Client: The target is a thioesterase from a Planctomycetaceae bacterium, possibly a single domain: MQSPPRVTTSHQRQFTVAAEDLVSLSPGQLDPVFSTPRLIWHVEETALELLGRYVDDDEVSVGVTVDVAHVAAALQGQEVVCEAQVVHVDGPTVVFHVEARENDRLLLSGVHRRRVVRTARLQNQLERLKNR

The starting design is a 94-residue minibinder: MLEKLIKKVIKEFKKILKEIKKLFPDKKLHVNEFLNENDGSGFLDEPYLQADFVVYSDDGDISFLFRFFADDGKIKLLGIESNDKGKKFEFKLK

Predicted starting complex, target first:
């Protein structure tokens, strides 16, 4: 990255909980709820979009770690806002504080680490994987 | 409310901040904090605090992330992320 993001740089995504976001924990007893992996997907997408403004044309970022607590349920049709804020930058590594809220109700919070890599380097790795 | 845990964590973080200021006396440093409080009334039934503290310089040269977890009056430092220009920073809870 020629110009990495500063600490405090932030980005938000708003979305409505959709059918593909749900898990049925107890069919017949419980309504389907927003699943943890889908909420993490939206959180990663928020950080990916933020970092996409700073990567060079020959770069992409990959997720490295996700360390979050999912603390409340959400239902289909509810609106959720994900926020990612840069909290640490070390060369190609960027760490985000991430959270998701339905109105003022916290659904998830924690940190997400991404690493910026050259697209060509990743492309070569994928070609080797294809040719195993 | 987890006021006692918050006060303890902030006290421990202030010790860390003092040491960082010694290492970088010429830097203008800022602090952000993220407090995730669980009072035991919701999804997770045990009271706890997870606190993240960010220290960063205006010039973007250094940044630190300190992650704390606190419950039952005990504090644990879960991890440190640091970009400190090769000055080895270490901190341990007593």
């Amino acid at each position: 990255m020629q110009s990495p993001p500063r600490v405090t740089t932030s980005h938000q995504r708003q979305f409505t909980v959709a059918a593909e976001d749900l898990v049925s924990l107890s069919p017949g007893q419980l309504d389907p709820v927003f699943s943890t992996p889908r909420l993490i997907w939206h959180v990663e997408e928020t950080a990916l979009e933020l970092l996409g403004r700073y990567v060079d044309d020959d770069e992409v970022s990959v997720g490295v770690t996700v360390d979050v607590a999912h603390v409340a349920a959400a239902l289909q049709g509810q609106e959720v806002v994900c926020e990612a804020q840069v909290v640490h930058v070390d060369g190609p590594t960027v760490v985000f504080h991430v959270e998701a809220r339905e109105n003022d109700r916290l659904l998830l919070s924690g940190v997400h680490r991404r690493r910026v890599v050259r697209t060509a380097r990743l492309q070569n790795q994928l070609e080797r994987l294809k040719n195993r | 409310m987890l006021e006692k845990l918050i006060k303890k964590v902030i006290k421990e973080f202030k010790k860390i901040l003092k040491e960082i200021k010694k290492l970088f006396p010429d830097k203008k440093l800022h602090v952000n904090e993220f407090l995730n409080e669980n009072d035991g009334s919701g999804f997770l039934d045990e009271p706890y605090l997870q606190a993240d503290f960010v220290v960063y310089s205006d010039d973007g040269d250094i940044s630190f992330l300190f992650r704390f977890f606190a419950d039952d009056g005990k504090i644990k430092l879960l991890g440190i992320e640091s970009n400190d220009k090769g000055k080895k920073f270490e901190f341990k809870l007593k």

Where do they meet?

Consultant: The binder's strands and loops lie across the target's sheet, around Val87, His88, His97 and Val111, and reach target loops at Val7 and Val71. All structures and binding effects here are computed, not measured.

Client: In the first step, does F43M with Y56N gain or lose affinity?

Consultant: It is predicted to lose a great deal. The binder's loop residue Phe43 rests on target His70, Val71 and Ala72, and its strand 2 Tyr56 on target Val7 and Thr8. With both rings gone, no reliable pose emerges, and the changes can't be judged separately. The starting design remains the working design.

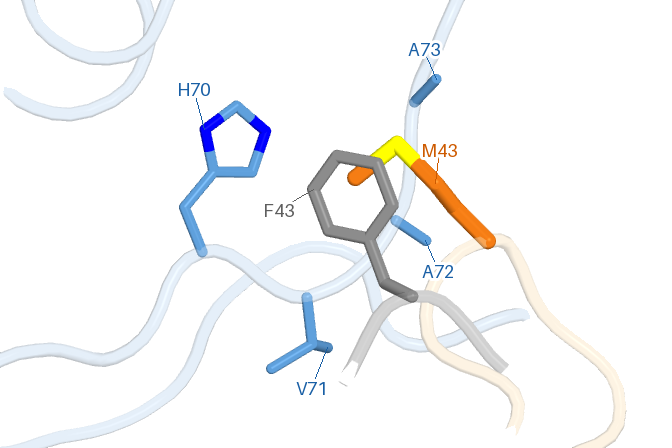
F43M beside target His70, Val71, Ala72 and Ala73, with the old side chain gray, the new one orange and target residues blue. In every panel, a dashed line is a polar contact in that particular model; only those that persist from model to model count as bonds in the text.

Client: Suppose E81L is introduced. What happens to binding?

Consultant: Probably little, by prediction. On strand 4, leucine gives up glutamate's salt bridge to target Arg113, keeps touching His88 and adds Val95. Hydrophobic contact may offset the lost charge pair. Glu81 stays.

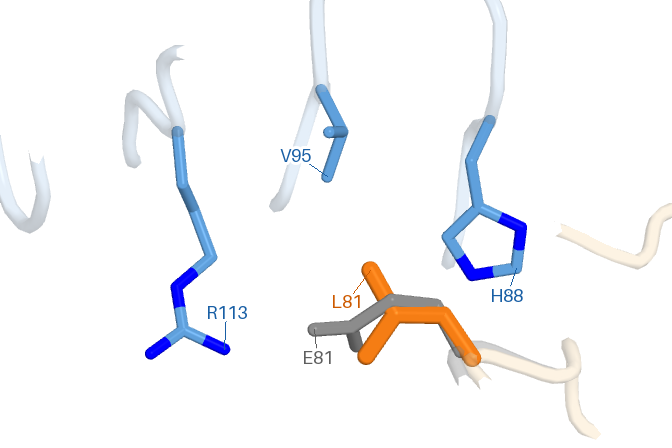
E81L with target His88, Val95 and Arg113.

Client: What does N36D do to complex formation?

Consultant: It is predicted to favor it. On strand 1, asparagine hydrogen-bonds to target Ser109. Aspartate keeps that bond and adds one to His97, plausibly because a carboxylate is a good acceptor for histidine. N36D enters the working design.

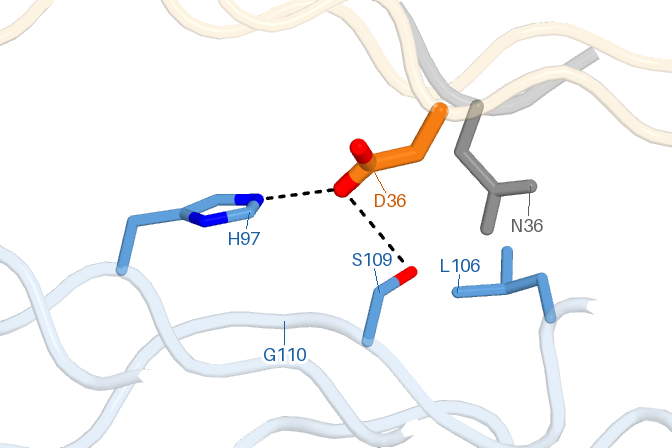
N36D with target His97, Leu106, Ser109 and Gly110.

Client: Tell me what L5E with D52Y does to affinity.

Consultant: It raises predicted affinity. Position 5, in the binder's helix, makes no lasting contact either way. On strand 2, Asp52 only grazes target His97 and Val111, whereas tyrosine lies against both and Gly110. A ring covering the space over glycine seems the likelier cause. The binder's Asp36 also settles against target His97, and its Asn38 against Val71. Both changes carry forward.

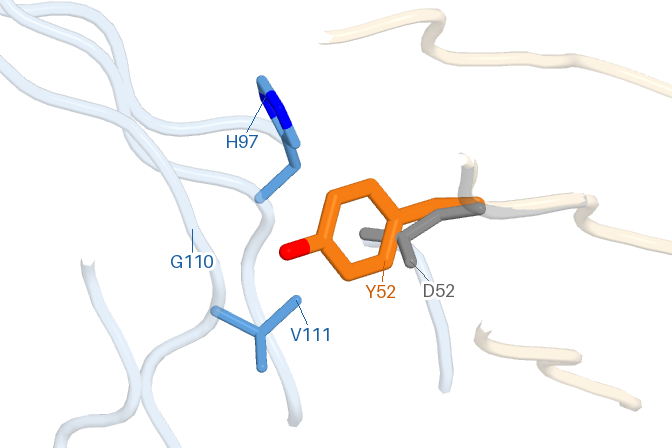
D52Y with target His97, Gly110 and Val111.

Client: Do G60N and K87L make a weaker or stronger partner?

Consultant: Stronger, the predictions suggest. Gly60, in a binder loop, just brushes target Arg6. Asparagine hydrogen-bonds to the backbone of target Pro5 and Val7 and touches Val89, which may anchor the loop. Binder position 87 stays off the target, though an indirect effect is possible. Among other gains, the binder's Ser63 bonds to the target's Val89 backbone, and its Lys85 pairs with Asp90. Both changes are kept.

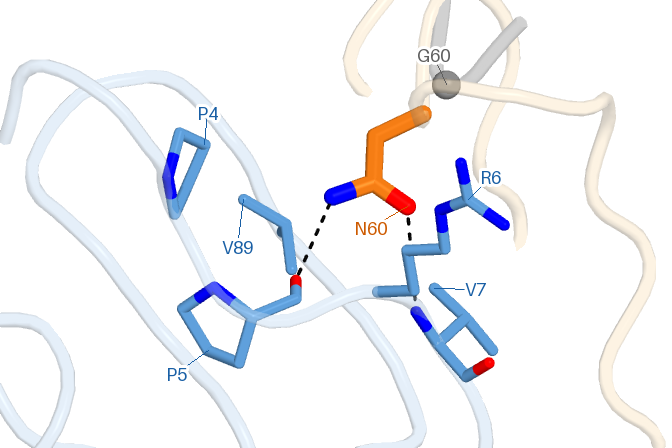
G60N with target Pro4, Pro5, Arg6, Val7 and Val89.

Client: Does N32L gain or lose affinity?

Consultant: Neither; predicted affinity is conserved. Strand 1 loses its hydrogen bond to target Gln85, and leucine only skims that residue and Thr8, so the bond seems dispensable. Asn32 stays.

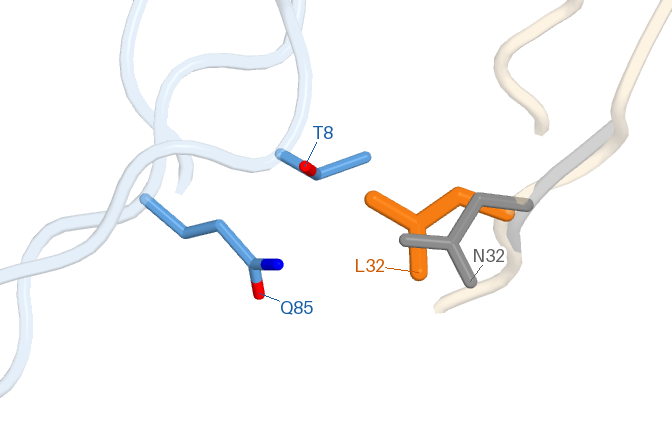
N32L with target Thr8 and Gln85.

Client: Suppose N60Q and S63Y go in together?

Consultant: Binding is expected to weaken sharply. The longer glutamine abandons the backbone of target Pro5 and Val7, bonding to His88 and Val89 instead. On strand 3, Ser63's hydrogen bonds to those two target residues give way to a tyrosine that merely leans on His88. Short polar side chains may fit better, though either change could be responsible. Neither is kept.

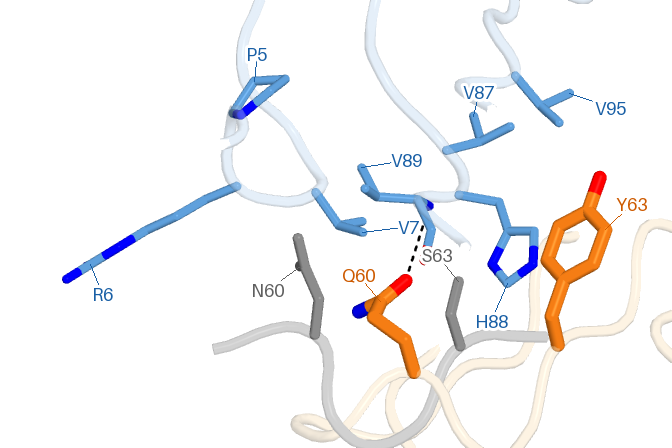
N60Q and S63Y with target Pro5, Val7, His88 and Val89 among the residues drawn.

Client: Predict the effect of N32S with V54A on complex formation.

Consultant: It is predicted to be unaffected. Serine drops the bond to target Gln85, while alanine on strand 2 still reaches target Val87, as valine does. A smaller side chain apparently suffices there. The working design stands.

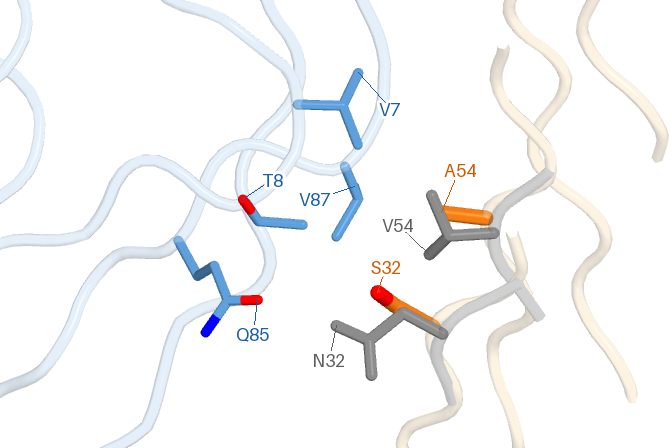
V54A and N32S with target Val7, Thr8, Gln85 and Val87.

Client: What do N32V and Y52D do to affinity?

Consultant: They lower it, as modelled. Valine loses the bond to target Gln85, and aspartate hardly reaches the His97 and Val111 that tyrosine covers. Since other replacements of binder Asn32 are tolerated, losing the ring is the probable cause. Both are dropped.

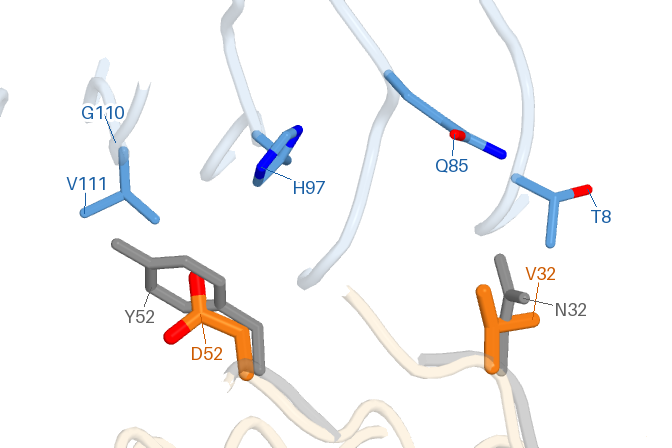
Y52D and N32V with target Thr8, Gln85, His97, Gly110 and Val111.

Client: Is the V54Y, E81Y variant a weaker or stronger partner?

Consultant: Much weaker, by prediction. The binder's Tyr54 extends beyond target Val87 to His97 and Val111, while its Tyr81 trades target His88 and Arg113 for a hydrogen bond to Asp67. The pose moves, and binder Tyr52 slips from target Val111 toward Ser109. Crowding is a plausible reason, though neither change is isolated. Both are discarded.

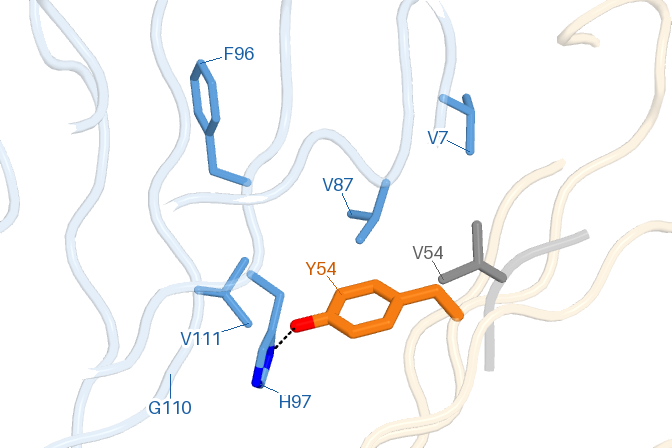
V54Y with target Val87, His97, Val111 and their neighbors.

Client: Does N38I gain or lose affinity?

Consultant: Neither, as computed. Isoleucine on strand 1 makes fuller contact with target Val71 than asparagine does, but that evidently adds little. Asn38 stays.

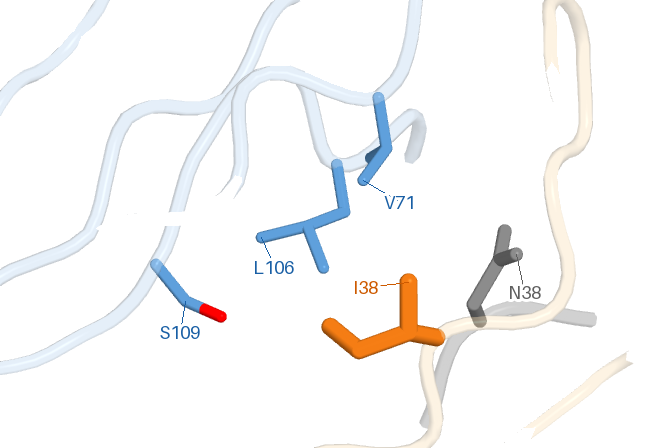
N38I with target Val71, Leu106 and Ser109.

Client: Suppose L65E is introduced?

Consultant: Binding is predicted to weaken. Leu65, on strand 3, sits against target Val87 and His88. Glutamate keeps only Val87, and the salt bridge from binder Arg67 to target Asp67 disappears. A charge probably suits this largely nonpolar spot poorly. Leu65 stays.

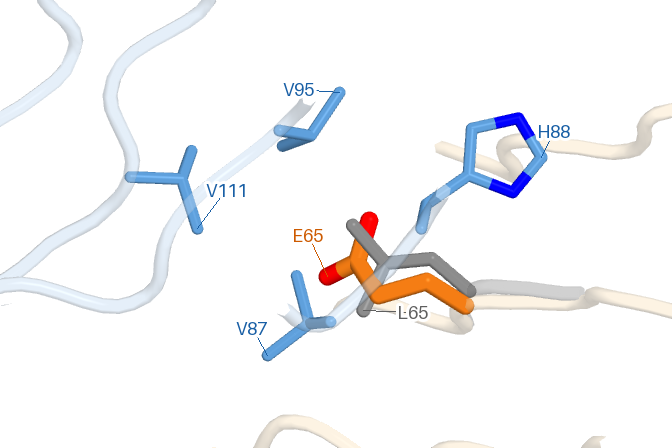
L65E with target Val87, His88, Val95 and Val111.

Client: How do K14E and K94N affect complex formation?

Consultant: They are predicted to leave it unaffected. One lies in the binder's helix and the other at its C-terminus, and neither engages the target before or after. They aren't adopted.

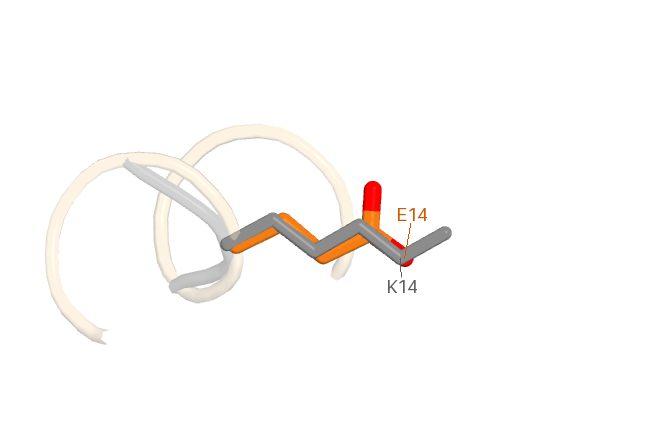
K14E, with no target residue near enough to draw.

Client: Tell me what F43V does to affinity.

Consultant: It leaves predicted affinity about unchanged. Valine lets go of target His70 and Ala73, but retains contact with Val71 and Ala72 and the backbone hydrogen bond to Val71. The ring seems optional, hinting that the first step's loss owes more to Y56N, though methionine may behave differently. Phe43 stays.

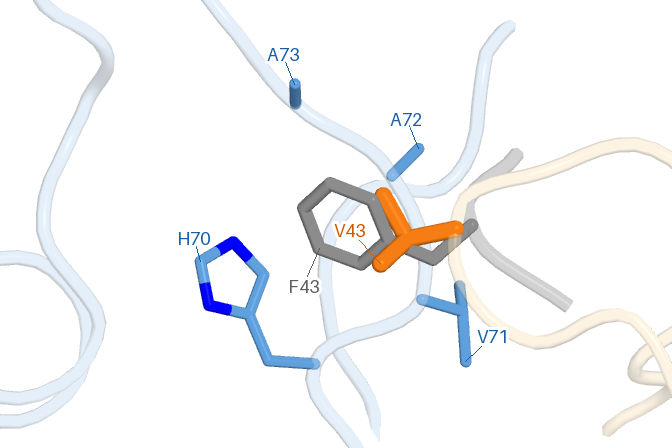
F43V with target His70, Val71, Ala72 and Ala73.

Client: Do F34L and L65D make a weaker or stronger partner?

Consultant: Far weaker, the predictions indicate. On strand 1, Phe34 spans target Gln85, Val87 and His97, and leucine no longer reaches Val87. Binder Asp65, like glutamate earlier, loses target His88, and the salt bridge to target Asp67 breaks again. The acid probably contributes, but F34L's share is unknown. Neither is kept.

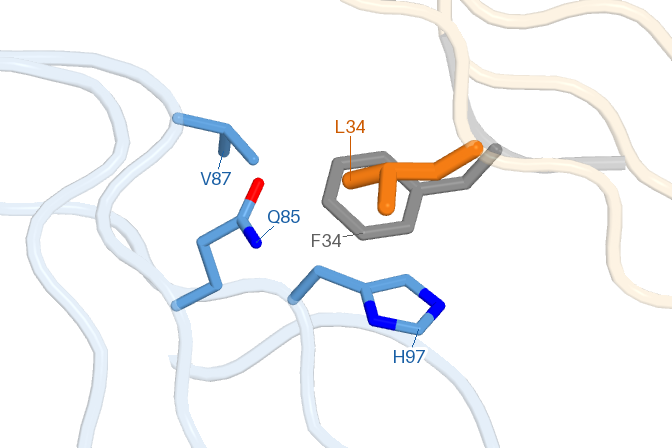
F34L with target Gln85, Val87 and His97.

Client: Does D36Y with S82N gain or lose affinity?

Consultant: It loses heavily in the predictions. Tyrosine keeps a hydrogen bond to target His97 and swaps the one to Ser109 for Glu99, removing aspartate's like-charge approach to that residue. On strand 4, position 82 goes from grazing target His88 to a backbone bond with it. Yet binder contacts with target His88, Val89 and Asp90 vanish elsewhere, and the new local contacts don't explain the loss. Both are dropped.

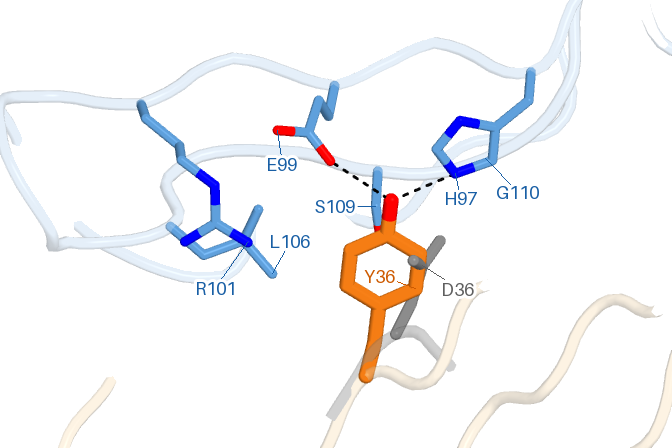
D36Y with target His97, Glu99, Ser109 and their neighbors.

Client: Suppose G42A and L44F go in?

Consultant: Little change is expected. These binder loop positions lose their faint contact around target Val71, and binder Phe43 loses its backbone bond there, apparently at little cost. The working design stands.

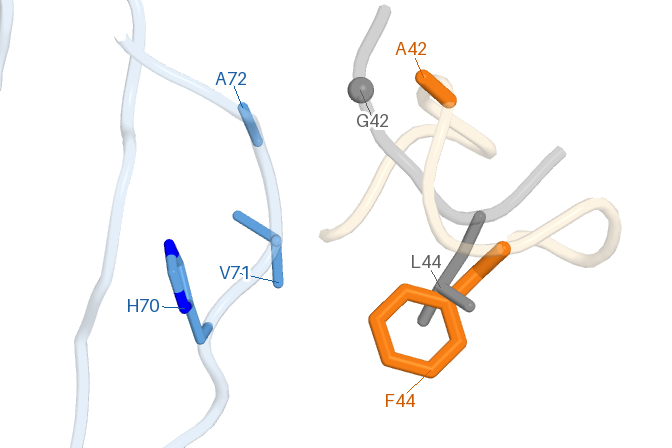
G42A and L44F with target His70, Val71 and Ala72.

Client: Predict the effect of L65T with N83K on complex formation.

Consultant: It is predicted to be strongly disfavored. Threonine hydrogen-bonds to target His88 but leaves Val87. In the loop after strand 4, lysine still touches target Asp90 but lacks asparagine's bond to the Val89 backbone. Binder Ser63 and Lys85 also lose their links to target Val89 and Asp90. Either change may loosen this edge, and neither is kept.

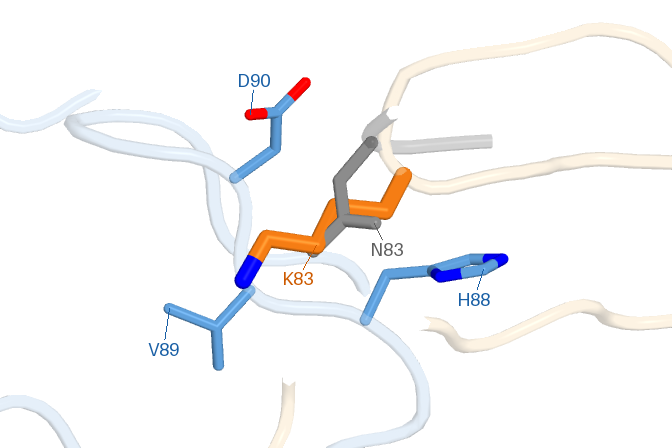
N83K with target His88, Val89 and Asp90.

Client: Which design comes out best?

Consultant: The one carrying L5E, N36D, D52Y, G60N and K87L. Its modelled interface is confident, and it is predicted to bind far better than the start: MLEKEIKKVIKEFKKILKEIKKLFPDKKLHVNEFLDENDGSGFLDEPYLQAYFVVYSDDNDISFLFRFFADDGKIKLLGIESNDKGLKFEFKLK

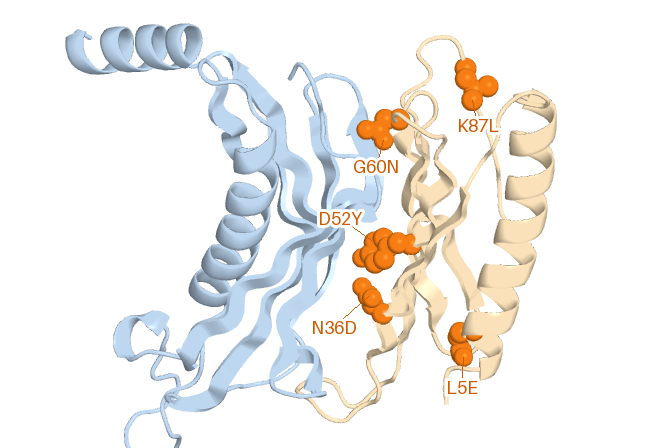
The final complex, with the target pale blue, the binder pale orange and side chains that differ from the start as orange spheres.

Client: So what does this target want from a binder?

Consultant: The predictions favor hydrophobic cover on its sheet: binder Tyr52 over target His97, Gly110 and Val111, with Leu65 and a small residue at 54 against target Val87. Around that, they favor short polar side chains: Asp36 for target His97 and Ser109, and Asn60 for the backbone of target Pro5 and Val7. The binder's Phe34 and Tyr56 rings, and its Ser63 and Asn83 bonds to the target's Val89 backbone, look worth preserving, though the evidence comes from paired changes.

Binder positions 32, 38, 43 and 81 tolerate some substitution. The predictions argue against an acid at 52 or 65 and, less certainly, against bulky rings at 36, 54 or 63.